# Mutating a nanobody against CcmA

The target was CcmA from Saprospira, an integral membrane protein involved in cell shape determination; the sequence used may be a single domain of it.

Target sequence: MFSNKNKERAARTAAVSHNSLVRDAIVKGNVQSVIDIRVDGRIEGDLRCKAKVVLGQTAVIKGNIHCQNAIIEGKVLGNVYCQQLLDVRKSAKIQGDLETTKLAVEDGAQMNGACKMNLQHGPQSKK

Starting nanobody, numbered sequentially rather than by an antibody scheme: DVQLQASGGGSVQAGGSLRLSCVASQNIAYIVNLGWYRQVPGSQRERVALIFFDDTYYAGSVEGRFTISRDNAKNSIYLQMNNLKPEDSAVYYCRAVGRGKYWGQGTQVTVSS

Predicted structure:
């Protein structure tokens, strides 16, 4: 019984490799991450992520988002620059412009701004 | 505000090479989104090459022929264009994305057959 709880906690800890900004956290400034990041709090500034951004339903970003992929359930006041897939869920509210290669939008999402779709090969290209 | 000064355009025969340069007025080391765009009359600007963090992305029409790079010590972005084709003729613009989108002035590239 006790051994299973310790193994489960240790496995959960070892499997999680991402940054996190929990609900009610507030950052005034820029946030940069080279690994996946989940945001449930508020950022007043830019969010720059080399990997995947997940904005939960409670997240508020007042500034620009740079990411490789994104899942957005929260609010964004600013532009989203996504290199691959931008997935806008039904609770999302985005006020600003979007740039991405692929866009998925759930019924109910609110987006006010221009959307530019860029077609390109990924970073595996030879120089 | 970031001010960008683009240069290096000109006329060249098909198969030739050009190197575009773009010098920023401010430190660009913290900027993660830097690119080159081009525009022919009557069309929207299209992205040709992008630096995102330490990754590069290219439009399919220029892949293998163009190389984007940055030199943070010189506050500069470059586009090396090899094996140029007449369809590469356009006005080329550099762009940096910080708090806003900042554009350089255009530099004309003309490729004659």
């Amino acid at each position: 019984m006790f051994s299973n709880k310790n193994k489960e906690r240790a496995a959960r800890t070892a499997a999680v490799s991402h940054n996190s900004l929990v609900r009610d956290a507030i950052v005034k400034g820029n946030v940069q991450s080279v690994i996946d990041i989940r945001v449930d709090g508020r950022i007043e500034g830019d969010l720059r992520c080399k990997a995947k951004v997940v904005l939960g339903q409670t997240a508020v970003i007042k500034g620009n988002i740079h990411c490789q992929n994104a899942i957005i359930e929260g609010k964004v006041l600013g532009n989203v620059y996504c290199q691959q897939l931008l997935d806008v869920r039904k609770s999302a509210k985005i006020q600003g412009d979007l740039e991405t290669t692929k866009l998925a939008v759930e019924d109910g999402a609110q987006m006010n701004g221009a959307c530019k779709m860029n077609l390109q090969h990924g970073p595996q290209s030879k120089k | 505000d970031v001010q960008l000064q683009a240069s290096g355009g000109g006329s060249v025969q098909a198969g030739g090479s050009l190197r575009l340069s773009c010098v920023a007025s401010q430190n660009i080391a913290y900027i993660v989104n830097l690119g080159w765009y081009r525009q022919v009359p009557g069309s929207q600007r299209e992205r040709v090459a992008l630096i995102f963090f330490d990754d590069t992305y290219y439009a399919g029409s220029v892949e293998g022929r163009f190389t984007i790079s940055r030199d943070n010590a010189k506050n500069s972005i470059y586009l090396q264009m090899n094996n140029l084709k007449p369809e590469d003729s356009a006005v080329y613009y550099c762009r940096a994305v910080g708090r806003g989108k900042y554009w350089g002035q255009g530099t004309q590239v003309t490729v004659s057959s």

All structures and binding effects below were predicted from computer models of the interface, not measured.

## 1. R95Q

In the starting design, which served as the first baseline, R95 in the binder's CDR3 formed a salt bridge with the target's E99. With R95Q, the binder was predicted to grip the target worse. The glutamine found no lasting partner, probably because it was both shorter than arginine and uncharged.

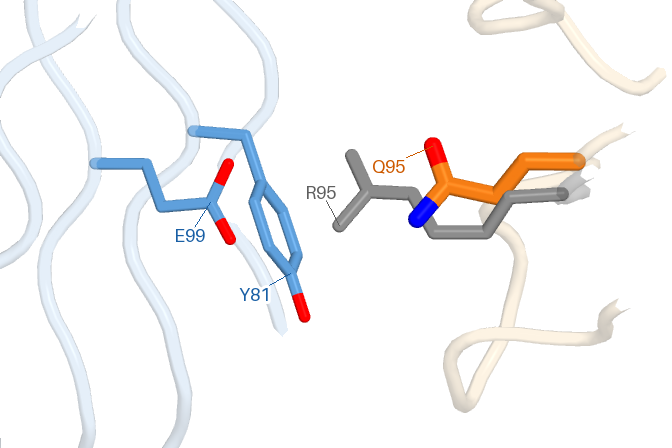
R95Q near the target's Y81 and E99, with the old side chain in gray, the new one in orange and target residues in blue. Here and below, any dashes link polar atoms that lie close in one sampled model; the text goes by what most predictions agree on, which may be fewer bonds.

## 2. F53D

The binder's F53, in CDR2, lay against the target's Q32, R48, C49 and K50. The F53D form was predicted to perform far worse than the baseline, and it could not be placed reliably on the target. Aspartate might seem suited to basic neighbors, but arginine and lysine also have long hydrocarbon stems, which the ring had probably been using as a packing surface.

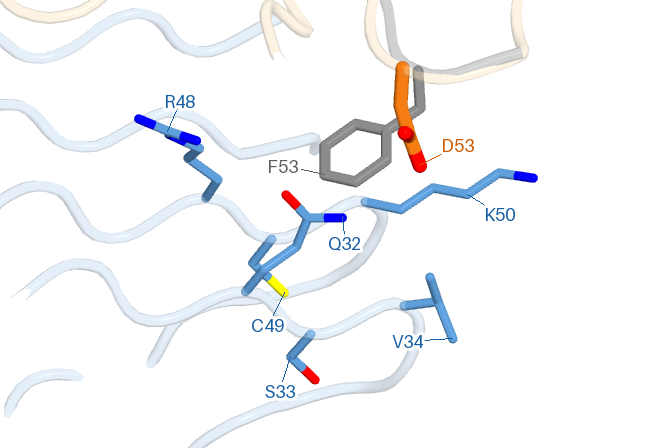
F53D laid onto the baseline's pose, beside the target's Q32, R48, C49 and K50.

## 3. Y30F

Y30, in CDR1, hydrogen-bonded through its backbone to the target's R48. The Y30F variant's predicted grip was about as tight as before. The backbone bond survived, suggesting that the tyrosine hydroxyl had contributed little. The baseline kept Y30.

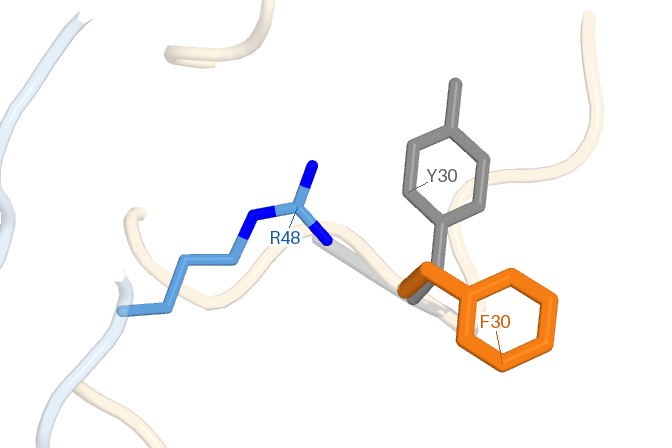
Y30F beside the target's R48.

## 4. Y57V

Y57, in CDR2, hydrogen-bonded to the target's Q68 and rested against Q120, G122 and P123 in its C-terminal tail. With Y57V, the modelled binder gripped the target worse. Valine contacted only H121, and the binder's framework residue R47 lost its hydrogen bond to the target's Q83. A small branched side chain apparently could not cover the surface that the tyrosine had spanned.

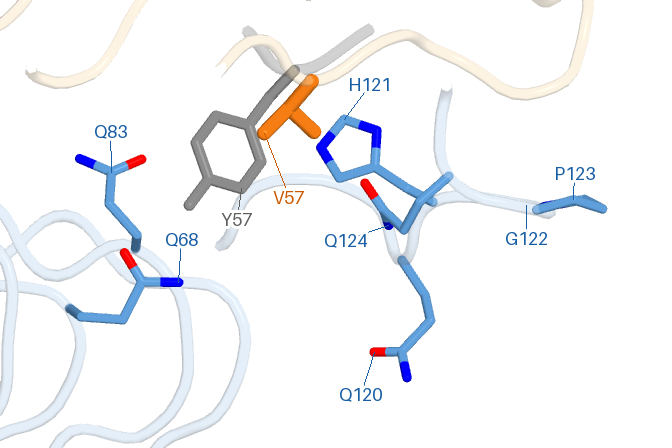
Y57V with the target's Q68, Q83 and Q120 through Q124.

## 5. F53W

F53W enlarged the CDR2 ring that sat against the target's Q32, R48, C49 and K50. This form was expected to perform far worse than the baseline. Tryptophan retained those neighbors and also reached V34, so the contacts alone did not explain the loss. The bulkier ring may have fitted the site less comfortably.

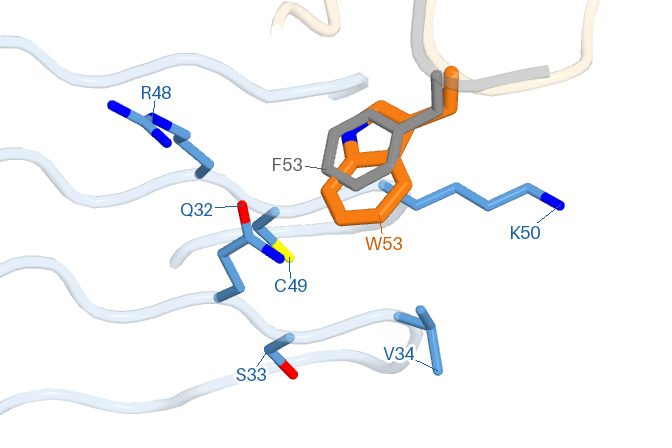
F53W among the target's Q32, V34, R48, C49 and K50.

## 6. Y57L

Y57L put leucine in place of the CDR2 tyrosine that linked the target's Q68 with its tail. The variant's computed grip was looser than before. Leucine merely grazed the target's H121. As with valine, hydrophobic character seemed a poor substitute for tyrosine's reach, flat face and hydroxyl.

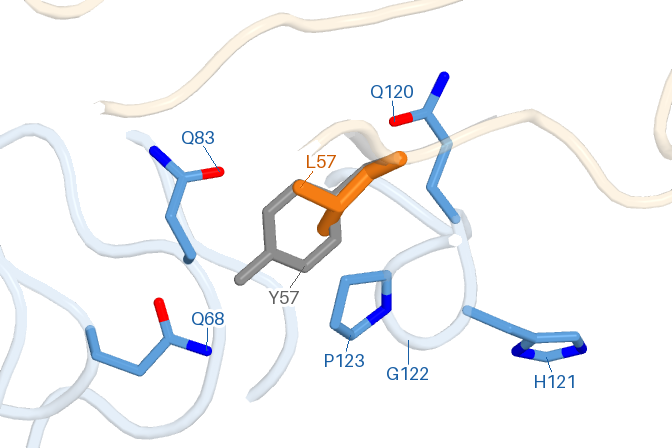
Y57L near the target's Q68 and Q120 through P123.

## 7. F52V

F52, in CDR2, nestled against the target's K50, H66, C67 and Q83. With F52V, the binder was predicted to grip the target far worse, and its position became uncertain. The ring had bridged neighboring parts of the target's surface, and valine was probably too small to fill that space.

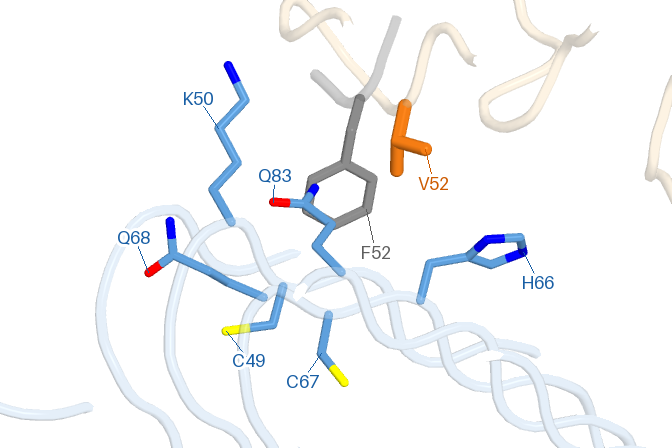
F52V facing the target's K50, H66, C67 and Q83.

## 8. R95K

R95K kept the positive charge of the CDR3 residue that paired with the target's E99. In the predictions, this form performed far worse than the baseline. No dependable binding arrangement emerged. Charge alone therefore seemed insufficient: arginine reaches farther, and its flat guanidinium group can engage both oxygens of a carboxylate. Why lysine fared even worse than glutamine was unclear.

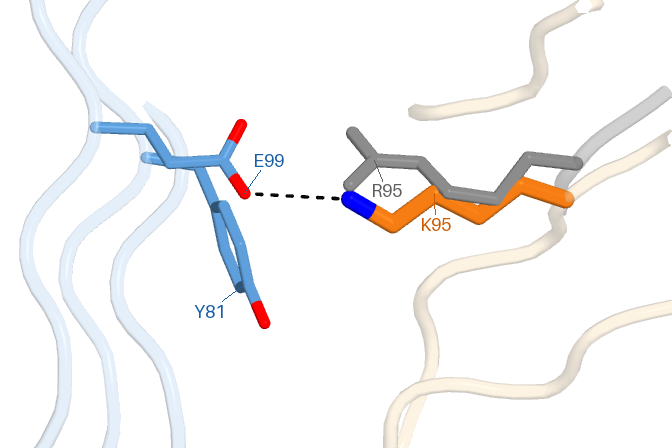
R95K near the target's Y81 and E99.

## 9. R95E

R95E reversed the charge at the same CDR3 position, opposite the target's E99. The variant's predicted grip was far looser than before. Glutamate made no persistent contact, the binder's R47 lost its bond to the target's Q83, and the binder's K101 came close to the similarly charged K116 of the target. Repulsion from E99 probably compounded the loss of the salt bridge. Together, the substitutions at position 95 pointed to a need for arginine itself.

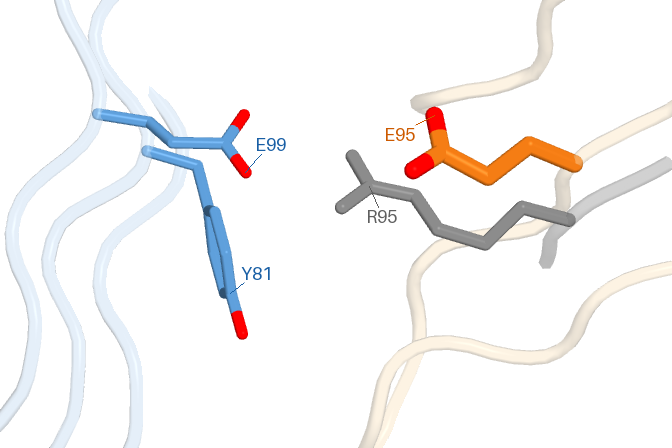
R95E with the target's Y81 and E99.

## 10. G98T

G98, in CDR3, made a backbone hydrogen bond to the target's N64. With G98T, the binder was expected to grip the target about the same. Threonine preserved that bond, while the binder's Y30 lost its backbone bond to the target's R48 at no evident cost. The loop apparently had room for a small side chain but gained nothing from it, and the baseline kept G98.

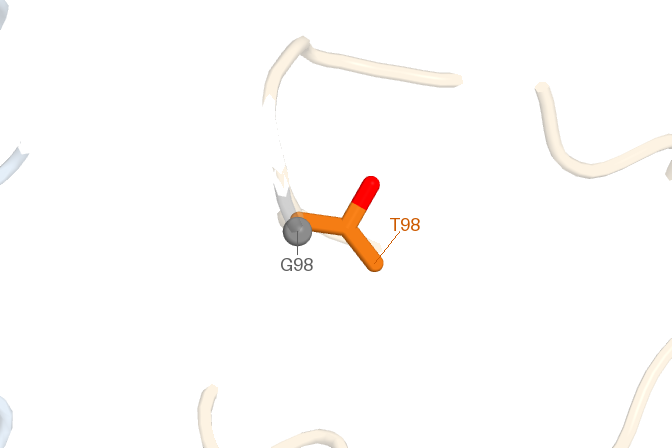
G98T, with no target residue close enough to be drawn.

## 11. V32M

V32, in CDR1, was tucked against the target's R48 and H66. The V32M form was computed to perform far worse than the baseline. Methionine lost both neighbors and only brushed the target's Q32. Elsewhere, the binder's E63 gained a hydrogen bond and packing with the target's Q124, but these did not compensate. The site probably suited compact valine better than a long, flexible chain.

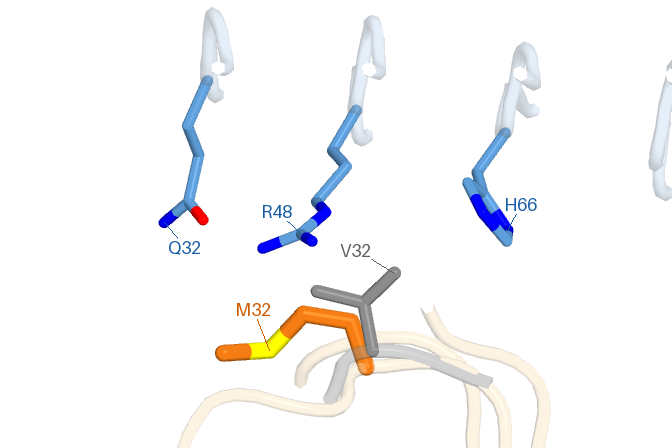
V32M near the target's Q32, R48 and H66.

## 12. F53G

F53G removed the CDR2 side chain that covered the target's Q32, R48, C49 and K50. The variant's modelled grip was far looser than before, and no trustworthy placement was found. Glycine offered nothing to pack with and may also have made the loop more flexible. Taken with aspartate and tryptophan, it suggested that this site required a ring of closely matched size.

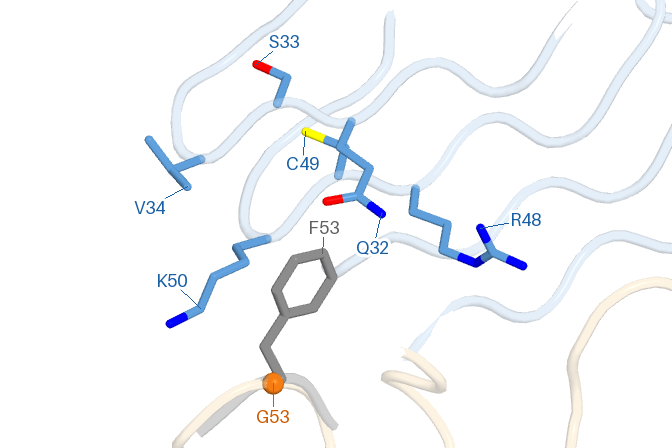
F53G beside the target's Q32, R48, C49 and K50.

## 13. Y30Q

Y30Q replaced the ring of the CDR1 residue whose backbone bonded to the target's R48. With this mutation, the binder was predicted to grip the target about the same. Glutamine kept only a glancing contact with R48, so neither the ring nor the backbone bond appeared essential. The mutation was not retained.

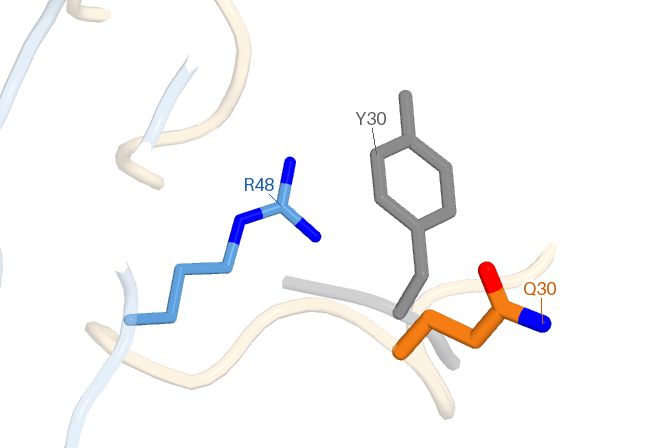
Y30Q next to the target's R48.

## 14. D55S

D55, in CDR2, leaned against the target's P123. The D55S form was expected to perform on a par with the baseline. Serine made no consistent contact, which implied that the packing against P123 had been worth little. The starting design remained the baseline.

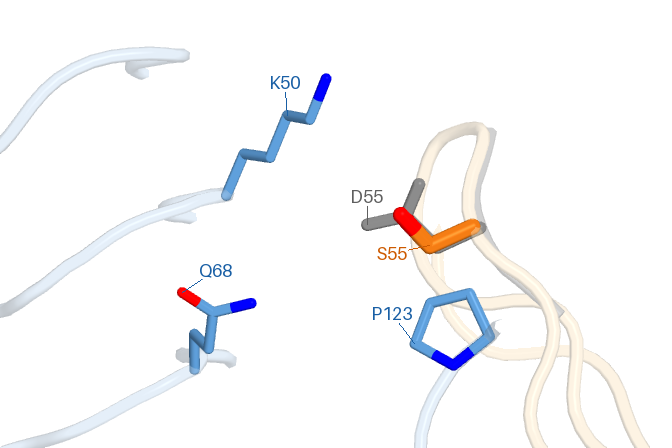
D55S near the target's K50, Q68 and P123.

## 15. T56Y

T56, in CDR2, made only marginal contact with the target's P123. The T56Y variant's predicted grip was tighter than before, and it became the baseline.

The tyrosine lay against the target's K126 and K127, and its backbone hydrogen-bonded to the backbone of Q124. The binder's Y58 also settled against Q124, and its E63 gained a hydrogen bond to that residue. The ring probably gave the lysine stems a surface to rest on, helping to hold the tail alongside CDR2. The binder's Y57 lost its bond to the target's Q68, hinting that valine and leucine at position 57 had suffered mainly from poorer packing.

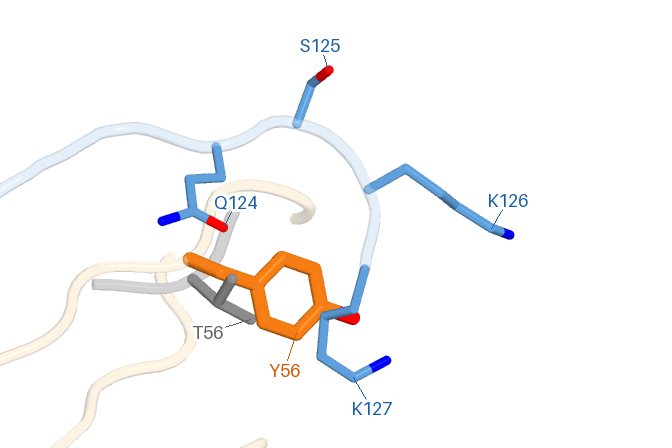
T56Y alongside the target's Q124, S125, K126 and K127.

## 16. F53Y

In the T56Y baseline, F53 of CDR2 contacted the target's Q32, V34, R48, C49 and K50. With F53Y added, the binder was computed to grip the target worse, so phenylalanine stayed.

Tyrosine hydrogen-bonded to the backbone of the target's R48 but no longer packed against R48 or V34. The binder's D55 also lost a salt bridge that it made with the target's K50 in this baseline. Accommodating the hydroxyl may have shifted the ring, costing more than the new bond returned.

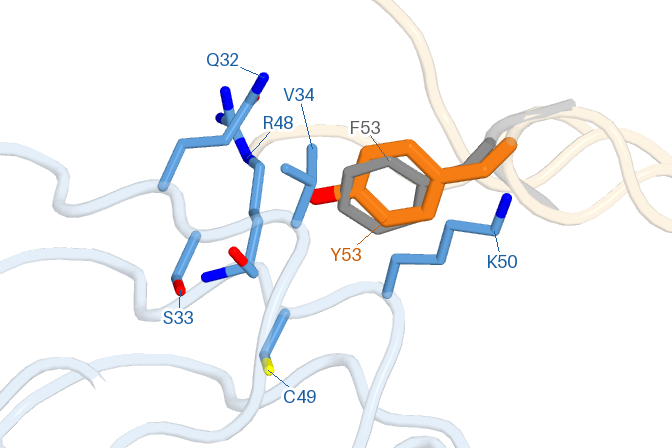
F53Y among the target's Q32, V34, R48, C49 and K50.

## 17. V97M

V97, in CDR3, sat against the target's H66 and Y81. The V97M form was predicted to perform far worse than the baseline.

Methionine kept only Y81, and the disturbance spread. The binder's V32 lost contact with the target's H66, its K101 left Y81, and its R95 lost the salt bridge with E99. The binder's R99 also approached the target's R48, bringing positive charges together. New hydrogen bonds from the binder's N33 and Y37 to the target's H66 and E99, respectively, did not offset this. The longer side chain probably pushed a snug region out of register.

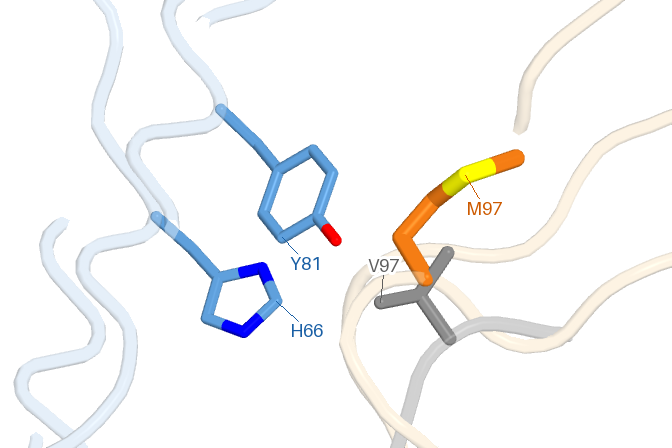
V97M against the target's H66 and Y81.

## 18. Y58T

Y58, in CDR2, rested against the target's Q124 and shared a backbone-to-backbone hydrogen bond with H121. The Y58T variant's modelled grip was tighter than before, and the mutation was kept.

Threonine stayed against Q124, but its backbone bonded to the target's G122 instead. The target's H121 now packed against the binder's R47 and Y57 and hydrogen-bonded to R47. In exchange, the binder's R47 lost its bond to Q120, and its D55 and Y56 lost contact with P123 and K126, respectively. Threonine is small and favors an extended backbone, so it may have let the tail lie more favorably along CDR2.

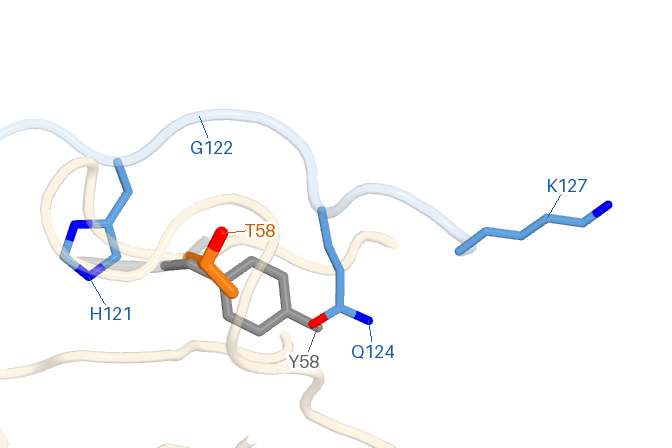
Y58T with the target's H121, G122, Q124 and K127.

## The complex as a whole

The best design combined T56Y and Y58T. It was predicted to bind far better than the starting nanobody, and its interface was modelled with confidence.

Final sequence: DVQLQASGGGSVQAGGSLRLSCVASQNIAYIVNLGWYRQVPGSQRERVALIFFDDYYTAGSVEGRFTISRDNAKNSIYLQMNNLKPEDSAVYYCRAVGRGKYWGQGTQVTVSS

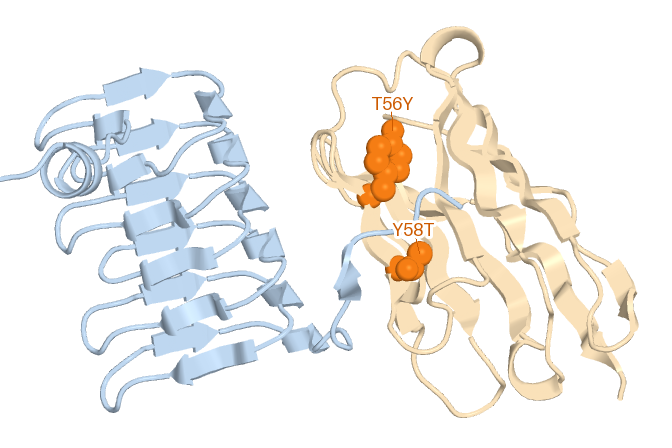
The whole final complex, with the target in pale blue, the binder in pale orange and the side chains that differ from the start as orange spheres.

## What the predictions favored against CcmA

Against the target's strands, the predictions favored a close fit. The binder needed phenylalanine at 52, against K50, H66, C67 and Q83, and at 53, against Q32, R48, C49 and K50. Compact valines at 32 and 97 flanked the target's H66, and arginine at 95 paired with its E99. In the final model, the binder's D54 and D55 also formed salt bridges with K50, although D55 had been replaceable in the starting design. Binder positions 30 and 98 tolerated the changes tried.

The predicted gains came along the target's C-terminal tail, where tyrosines at binder positions 56 and 57 and threonine at 58 combined packing with backbone bonds to G122 and Q124. The framework's R47, which was never mutated, supported this region by bonding to the target's Q83 and H121.

The changes to avoid, according to the predictions, were shrinking F52, altering the size or polarity of F53, lengthening either valine to methionine, exchanging Y57 for an aliphatic residue, and replacing R95, even with lysine. The models favored preserving the fit against the strands while shaping CDR2 to hold the tail.